# A minibinder for frog gamma-glutamylaminecyclotransferase

The target is gamma-glutamylaminecyclotransferase from Anura, the frogs and toads, and the sequence used may be a single domain. The site spans a helix bearing aromatic, aliphatic and acidic side chains, together with neighbouring strands and loops.

Target sequence: MTCYKHGKAVFKGMGKTVEKYPLVIAEEANIPFLLNIPGTGRRIIGEIYSVDEQLLHFLDDFEGCPNWYQRTPQEIEILEWEGTDDSPDERPAANSIITCFVYSTTCYQPEWLQLPYHKCYDAFGNHGLRYIRHRDII

Starting minibinder, 79 residues: SREERFKSLSRQLLEILEGSTLEEARSIAAIVARASEREAARMASARALVERLERFARRDATEEGFRALKRFIQDIIDQ

The predicted pose of the binder on its target:
Amino acid sequence: MTCYKHGKAVFKGMGKTVEKYPLVIAEEANIPFLLNIPGTGRRIIGEIYSVDEQLLHFLDDFEGCPNWYQRTPQEIEILEWEGTDDSPDERPAANSIITCFVYSTTCYQPEWLQLPYHKCYDAFGNHGLRYIRHRDII
Amino acid sequence: SREERFKSLSRQLLEILEGSTLEEARSIAAIVARASEREAARMASARALVERLERFARRDATEEGFRALKRFIQDIIDQ
Repeated sequence: MTCYKHGKAVFKGMGKTVEKYPLVIAEEANIPFLLNIPGTGRRIIGEIYSVDEQLLHFLDDFEGCPNWYQRTPQEIEILEWEGTDDSPDERPAANSIITCFVYSTTCYQPEWLQLPYHKCYDAFGNHGLRYIRHRDII
Repeated sequence: SREERFKSLSRQLLEILEGSTLEEARSIAAIVARASEREAARMASARALVERLERFARRDATEEGFRALKRFIQDIIDQ
């Protein structure tokens, strides 16, 4: 058990991927998809959360992992860090890189690669991608 | 079926929320609303849940709002 005191999900701040990925809006309902194609697209901005194992398993089920979406570790550059419940040893340095789980998919239509590439969901009305910090969670 | 899977996920979500503080519930609602957007495009009941989760996370993160959210999810389960 580490210093966590506040349960199942804690917002930590904002980050962006070190690697580029395609974030596209596809299908009739204008659904956002993050494609697991490293090196193509843009560096993706999103929100960083620390979650416990119960919520992580729930999110995996909701995302249809591993068949539809996959959760993979990715390097994230910190843009803003707001976690005040972290121990001093756990606070990342400014502009540091941490590893977070990111949900993305390899299951896409080839024509989606011709759609516009986005940096974050906020370009479409206050949306952001979710990054989950991988730590022992209790 | 898709509806049975959604009810099962809704039941799991309610269990997670029942064990959560108000502050935790706000973060959980924000995360789950984002995770549910693809289902919201495919099911009206999922869209309703996403809208309610977003409203709670942004505006109604009060004890009263939390009770209302839990009742809404319970209604989904009971359908």

All structures and outcomes here are computed predictions, and none comes from an experiment. Each mutant is compared with its parent, the best design so far, and its edits carry forward only if it ranks higher.

## Binder helix 1 and the turn into helix 3

What does L9F+R38N do to the starting design? The mutant ranks about the same. Binder Leu9 packs against target Phe58 and Phe62, whereas Phe9 meets Asp61 and Phe62. Binder Arg38 forms a salt bridge with target Glu63 and lies against Ile31, Phe33 and Tyr69; the shorter Asn38 only grazes target Trp68. New contacts elsewhere may offset these losses.

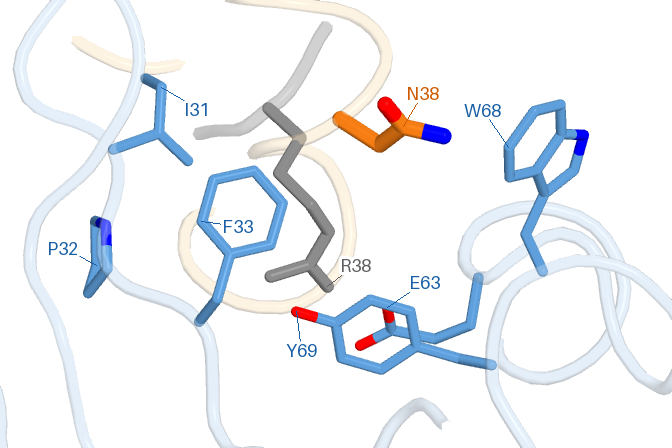
R38N is shown with the old side chain gray, the new one orange and target residues blue, including Phe33, Glu63, Trp68 and Tyr69. Dashes in these pictures mark polar contacts in a single prediction; the text goes by what most predictions agree on, which may be fewer bonds.

How does G19S fare in helix 1? It ranks higher and becomes the parent. Binder Gly19 hardly reaches target Lys8, but Ser19 hydrogen-bonds to it. The gain plausibly comes from giving the lysine a small polar partner.

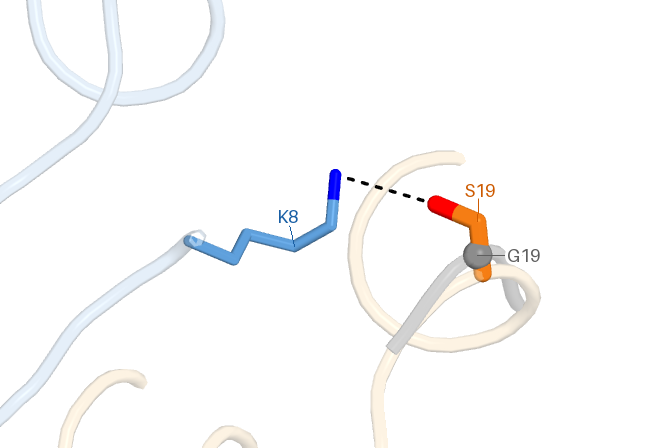
G19S is shown beside target Lys8.

What happens with R38Q? The ranking holds steady, and the parent stays. Binder Arg38 rests against target Phe33 and Tyr69 in this parent, while Gln38 contacts and hydrogen-bonds to target Trp68. This looks like an even trade between aromatic neighbours.

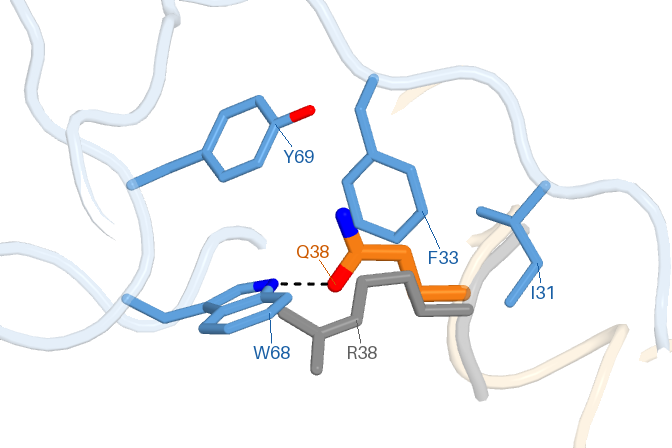
R38Q is shown with target Ile31, Phe33, Trp68 and Tyr69.

What about E37P, in the loop before helix 3? This mutant ranks higher, and the edit is kept. Binder Glu37 touches target Tyr131; with proline, the pose shifts and both binder Pro37 and Val32 meet target Phe62. The backbone of binder Ala30 also gains a hydrogen bond to target Arg130, though binder Glu24 loses one to target Lys8. Proline restricts the backbone and may favor a loop shape that suits this pose.

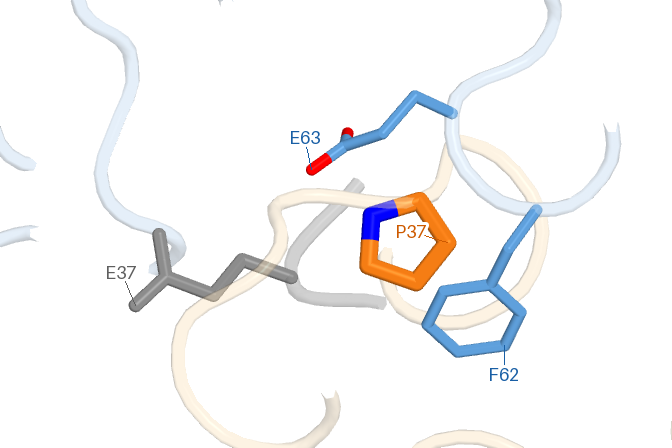
E37P is shown near target Phe62 and Glu63, with the old binder laid onto the new pose.

Does L13H change the ranking? Not appreciably, so the edit is left behind. Leucine and histidine at this helix 1 position both lie against target Phe58, suggesting that either can cover that part of the ring.

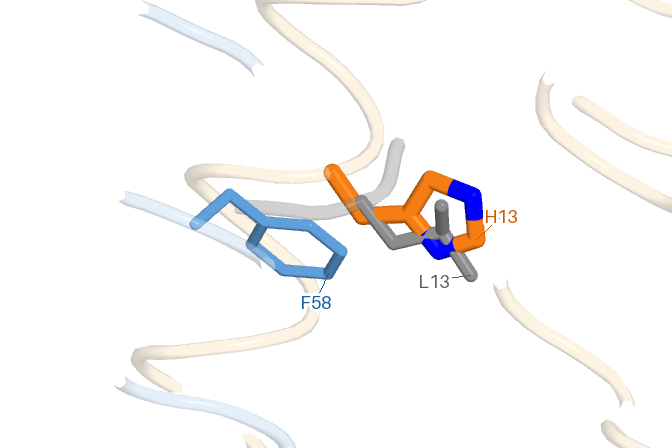
L13H is shown against target Phe58.

## Binder helix 2 and its neighbours

How do Q12R+S27A fare together? They rank higher, and both carry forward. Binder Arg12 keeps the contact that Gln12 makes with target Phe58 and adds a salt bridge to target Asp61. In helix 2, binder Ala27 sits against target Ala9 and Tyr49, as serine does. Both the charge pair and the less polar alanine could help, and this mutant cannot separate them.

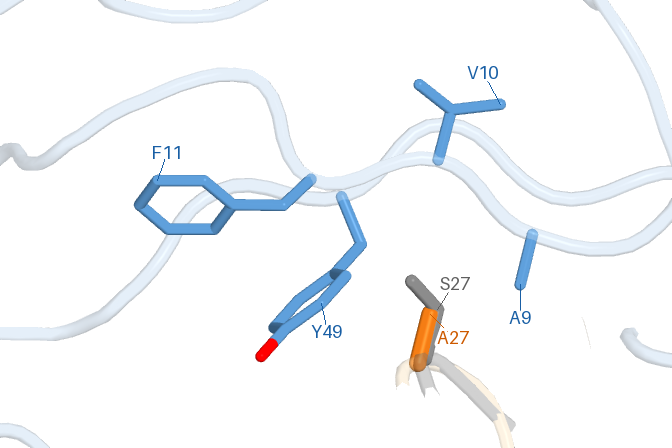
S27A is shown with target Ala9, Val10, Phe11 and Tyr49.

What comes of I28V+R42E? The mutant ranks level with the parent, which is retained. Binder Ile28 touches target Lys8 and Leu55, while the smaller valine reaches only Leu55. Position 42 in helix 3 has no steady target contact with either charge. Binder Glu24 also lets go of target Lys8, at no evident net cost.

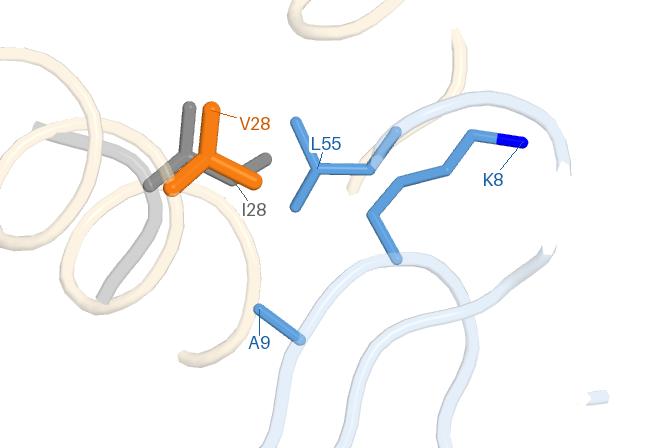
I28V is shown with target Lys8, Ala9 and Leu55.

Where does P37K leave the design? It ranks lower. In this comparison binder Pro37 just brushes target Glu63, and Lys37 just brushes target Pro32. The pose shifts, separating binder Leu9 from target Asp61, although binder Arg42 gains a salt bridge to target Glu27. Since proline outranks both glutamate and lysine here, loop stiffness is a plausible explanation.

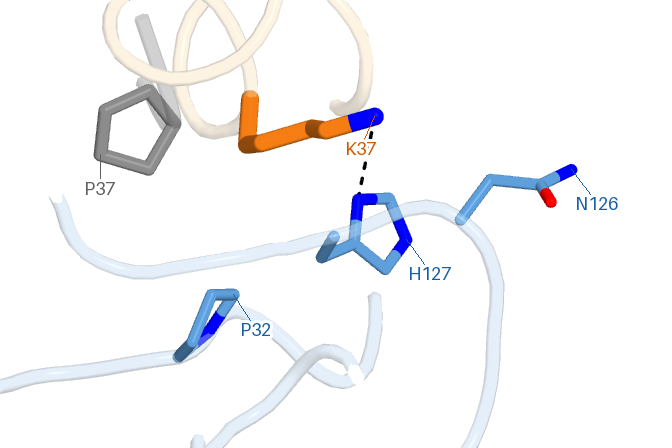
P37K is shown near target Pro32, Asn126 and His127, with the old binder laid onto the new pose.

What is the effect of S10A+A33G, in helices 1 and 2? The pair ranks higher and forms the new parent. Neither position steadily touches the target before or after. Elsewhere, binder Val50 gains contact with target Phe62, and binder Ile16 loses contact with target Gln54. The contacts do not clearly explain the gain, and neither edit can be credited alone.

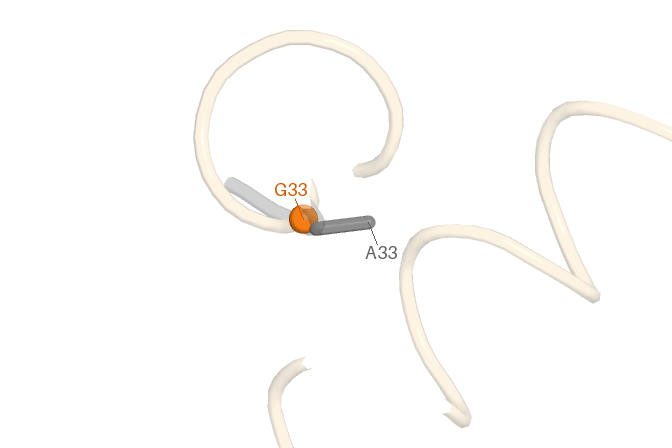
A33G is shown with no target residue close enough to draw.

## Facing the target's helix and strands

How does R12I compare with the parent? It ranks lower. Binder Ile12 still covers target Phe58, but lacks arginine's packing and salt bridge with target Asp61. This single edit suggests that reaching the acid adds something that hydrophobic contact alone cannot supply.

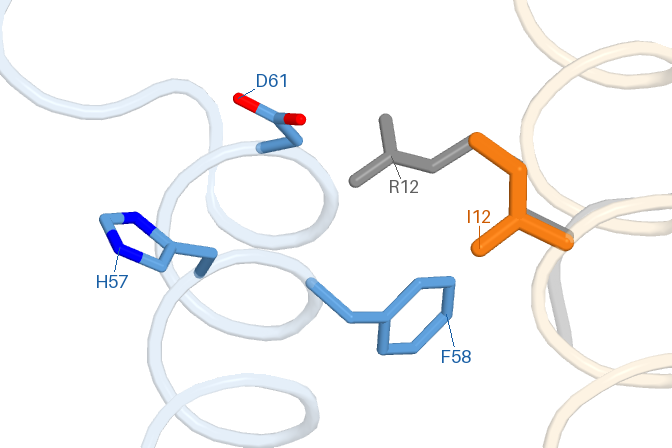
R12I is shown with target His57, Phe58 and Asp61.

And R34H, in helix 2? The ranking falls. Binder Arg34 pairs with target Glu47 and leans on His127, whereas His34 touches target Tyr121 instead. Histidine is shorter and mostly neutral, so the lost salt bridge is a likely cause. Binder Ser19 and Ile28 also lose contacts with target Lys8.

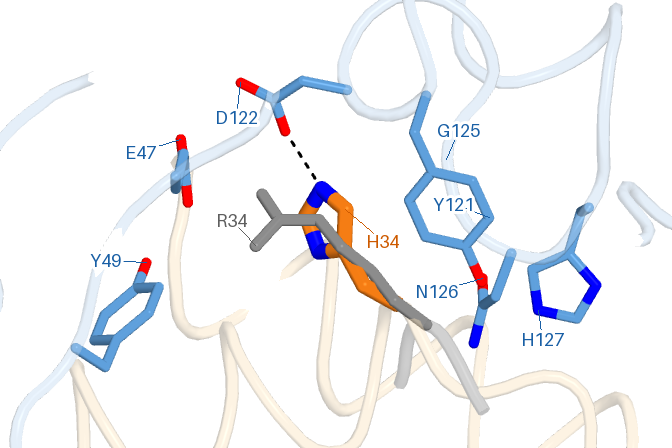
R34H is shown among target residues including Glu47, Tyr121 and His127.

What follows from E24P+I31S in the same helix? This mutant ranks far lower. Binder Glu24 lies along target Lys8 and hydrogen-bonds to its backbone, while Pro24 merely skims target Ala9. Binder Ile31 nestles against target Tyr49, Leu59 and Arg130; Ser31 keeps only the Tyr49 contact and the backbone hydrogen bond to Arg130. Lost hydrophobic bulk, lost bonds to Lys8 or proline's constraint on the helix could each contribute.

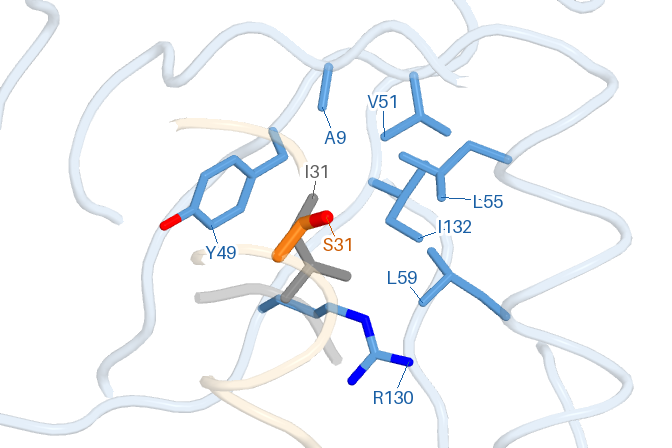
I31S is shown among target residues including Tyr49, Leu59 and Arg130.

What do two aromatic edits, R12F+A35F, bring? A much lower ranking. Binder Phe12 meets target Gln54, His57 and Phe58, giving up arginine's salt bridge to Asp61. In the loop, binder Ala35 touches target Phe62 and Glu63, and Phe35 adds target Leu59 and Tyr103. Next door, however, binder Ser36 loses its contacts with target Trp68 and Tyr69. The ring may displace the loop, but its effect cannot be separated from the lost charge.

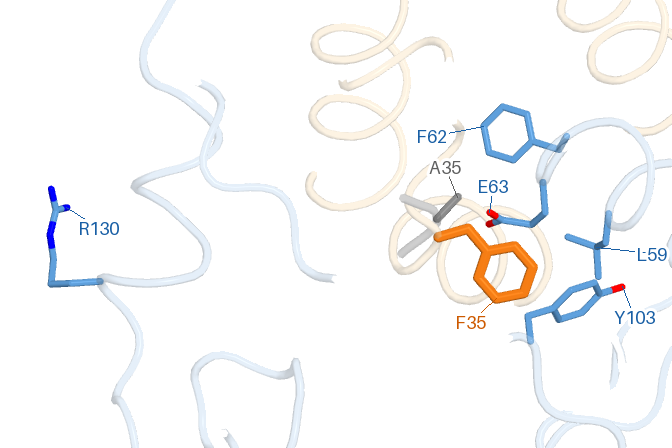
A35F is shown with target Leu59, Phe62, Glu63, Tyr103 and Arg130.

## Binder helix 4 and the patch around target Phe58 and Phe62

How does R47N fare in helix 4? It ranks below the parent. Binder Arg47 makes only glancing contact with target Ala29, and Asn47 has no steady partner, so local contacts explain little. The effect may be indirect: binder Ala35 parts from target Glu63, and binder Ser36 loses its backbone hydrogen bond to target Trp68.

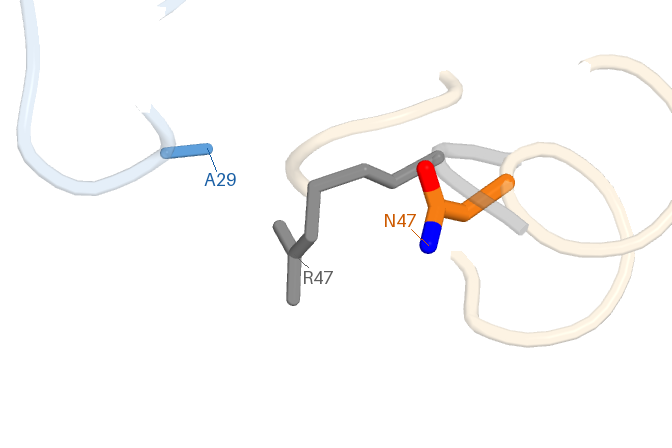
R47N is shown near target Ala29.

What does the isomer swap L9I do? The mutant ranks lower. Binder Leu9 touches target Phe58, Asp61 and Phe62, while Ile9 keeps only the rings. Binder Ala35 again loses target Glu63. Isoleucine branches closer to the backbone, which may suit both helix 1 and this surface less well.

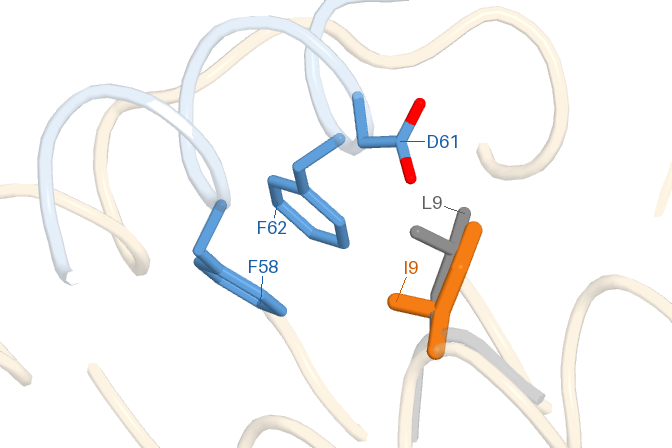
L9I is shown with target Phe58, Asp61 and Phe62.

How does the design respond to V32K in helix 2? It drops far below the parent. Binder Val32 sits against target Phe58 and Phe62; Lys32 meets target Leu59 and Phe62 and forms a salt bridge with Glu63. Meanwhile, binder Ala35 and Ser36 lose their contacts with that glutamate, and binder Arg34 loses its bridge to target Glu47. The new pairing probably cannot repay these losses and the cost of placing a charge in a hydrophobic patch.

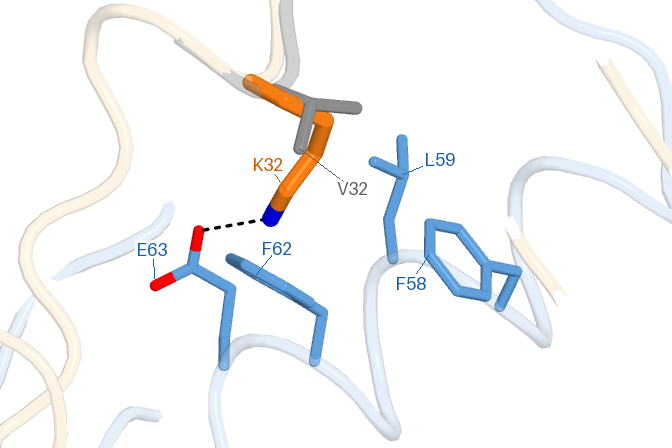
V32K is shown with target Phe58, Leu59, Phe62 and Glu63.

Where does R12K+L13Q rank? Lower than the parent. Both binder positions still touch target Phe58, and Lys12 preserves the salt bridge to target Asp61, though not arginine's packing against it. Lysine may fit less closely, or polar glutamine may cover the ring less well than leucine or histidine; the pair leaves this open.

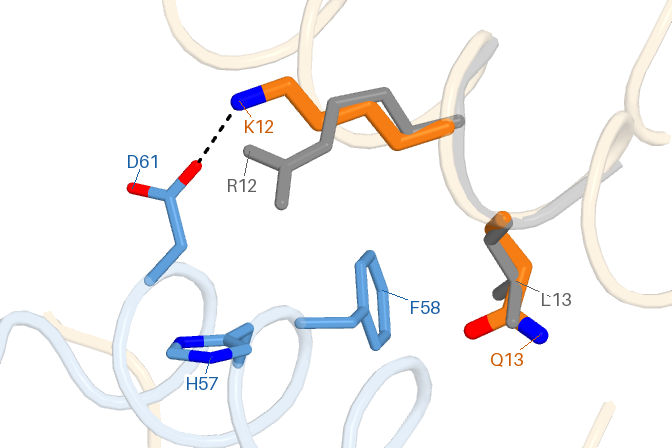
R12K+L13Q is shown with target His57, Phe58 and Asp61.

## The whole interface

The best design carries S10A+Q12R+G19S+S27A+A33G+E37P. It ranks far higher than the start, and its interface is predicted with confidence.

Final sequence: SREERFKSLARRLLEILESSTLEEARAIAAIVGRASPREAARMASARALVERLERFARRDATEEGFRALKRFIQDIIDQ

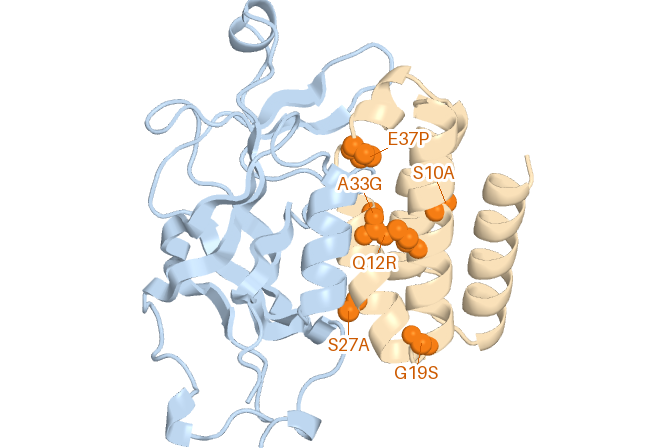
The final complex is shown with the target pale blue, the binder pale orange and side chains that differ from the start as orange spheres.

The predictions favor a binder that covers target Phe58 and Phe62 with nonpolar side chains, here Leu9, Leu13, Ile16, Val32, Ala35, Pro37 and Val50. Binder Ala27, Ile28 and Ile31 extend this surface over target Ala9, Tyr49, Leu55 and Leu59.

Around that patch, they favor long, positive side chains, with binder Arg12 facing target Asp61 and binder Arg34 facing target Glu47, and a small hydrogen-bonding Ser19 beside target Lys8. Proline is preferred at binder position 37, next to the contacts that Ser36 makes with target Glu63, Trp68 and Tyr69. Binder positions 13, 28, 38 and 42 tolerate some variation.

The predictions argue against lysine at binder position 32 or 37, isoleucine at 9 or 12, histidine at 34 and asparagine at 47. Proline at 24, serine at 31 and a bulky ring at 35 are also suspect, though each appears only alongside another edit. A new salt bridge or larger side chain looks most promising when the surrounding contacts stay intact.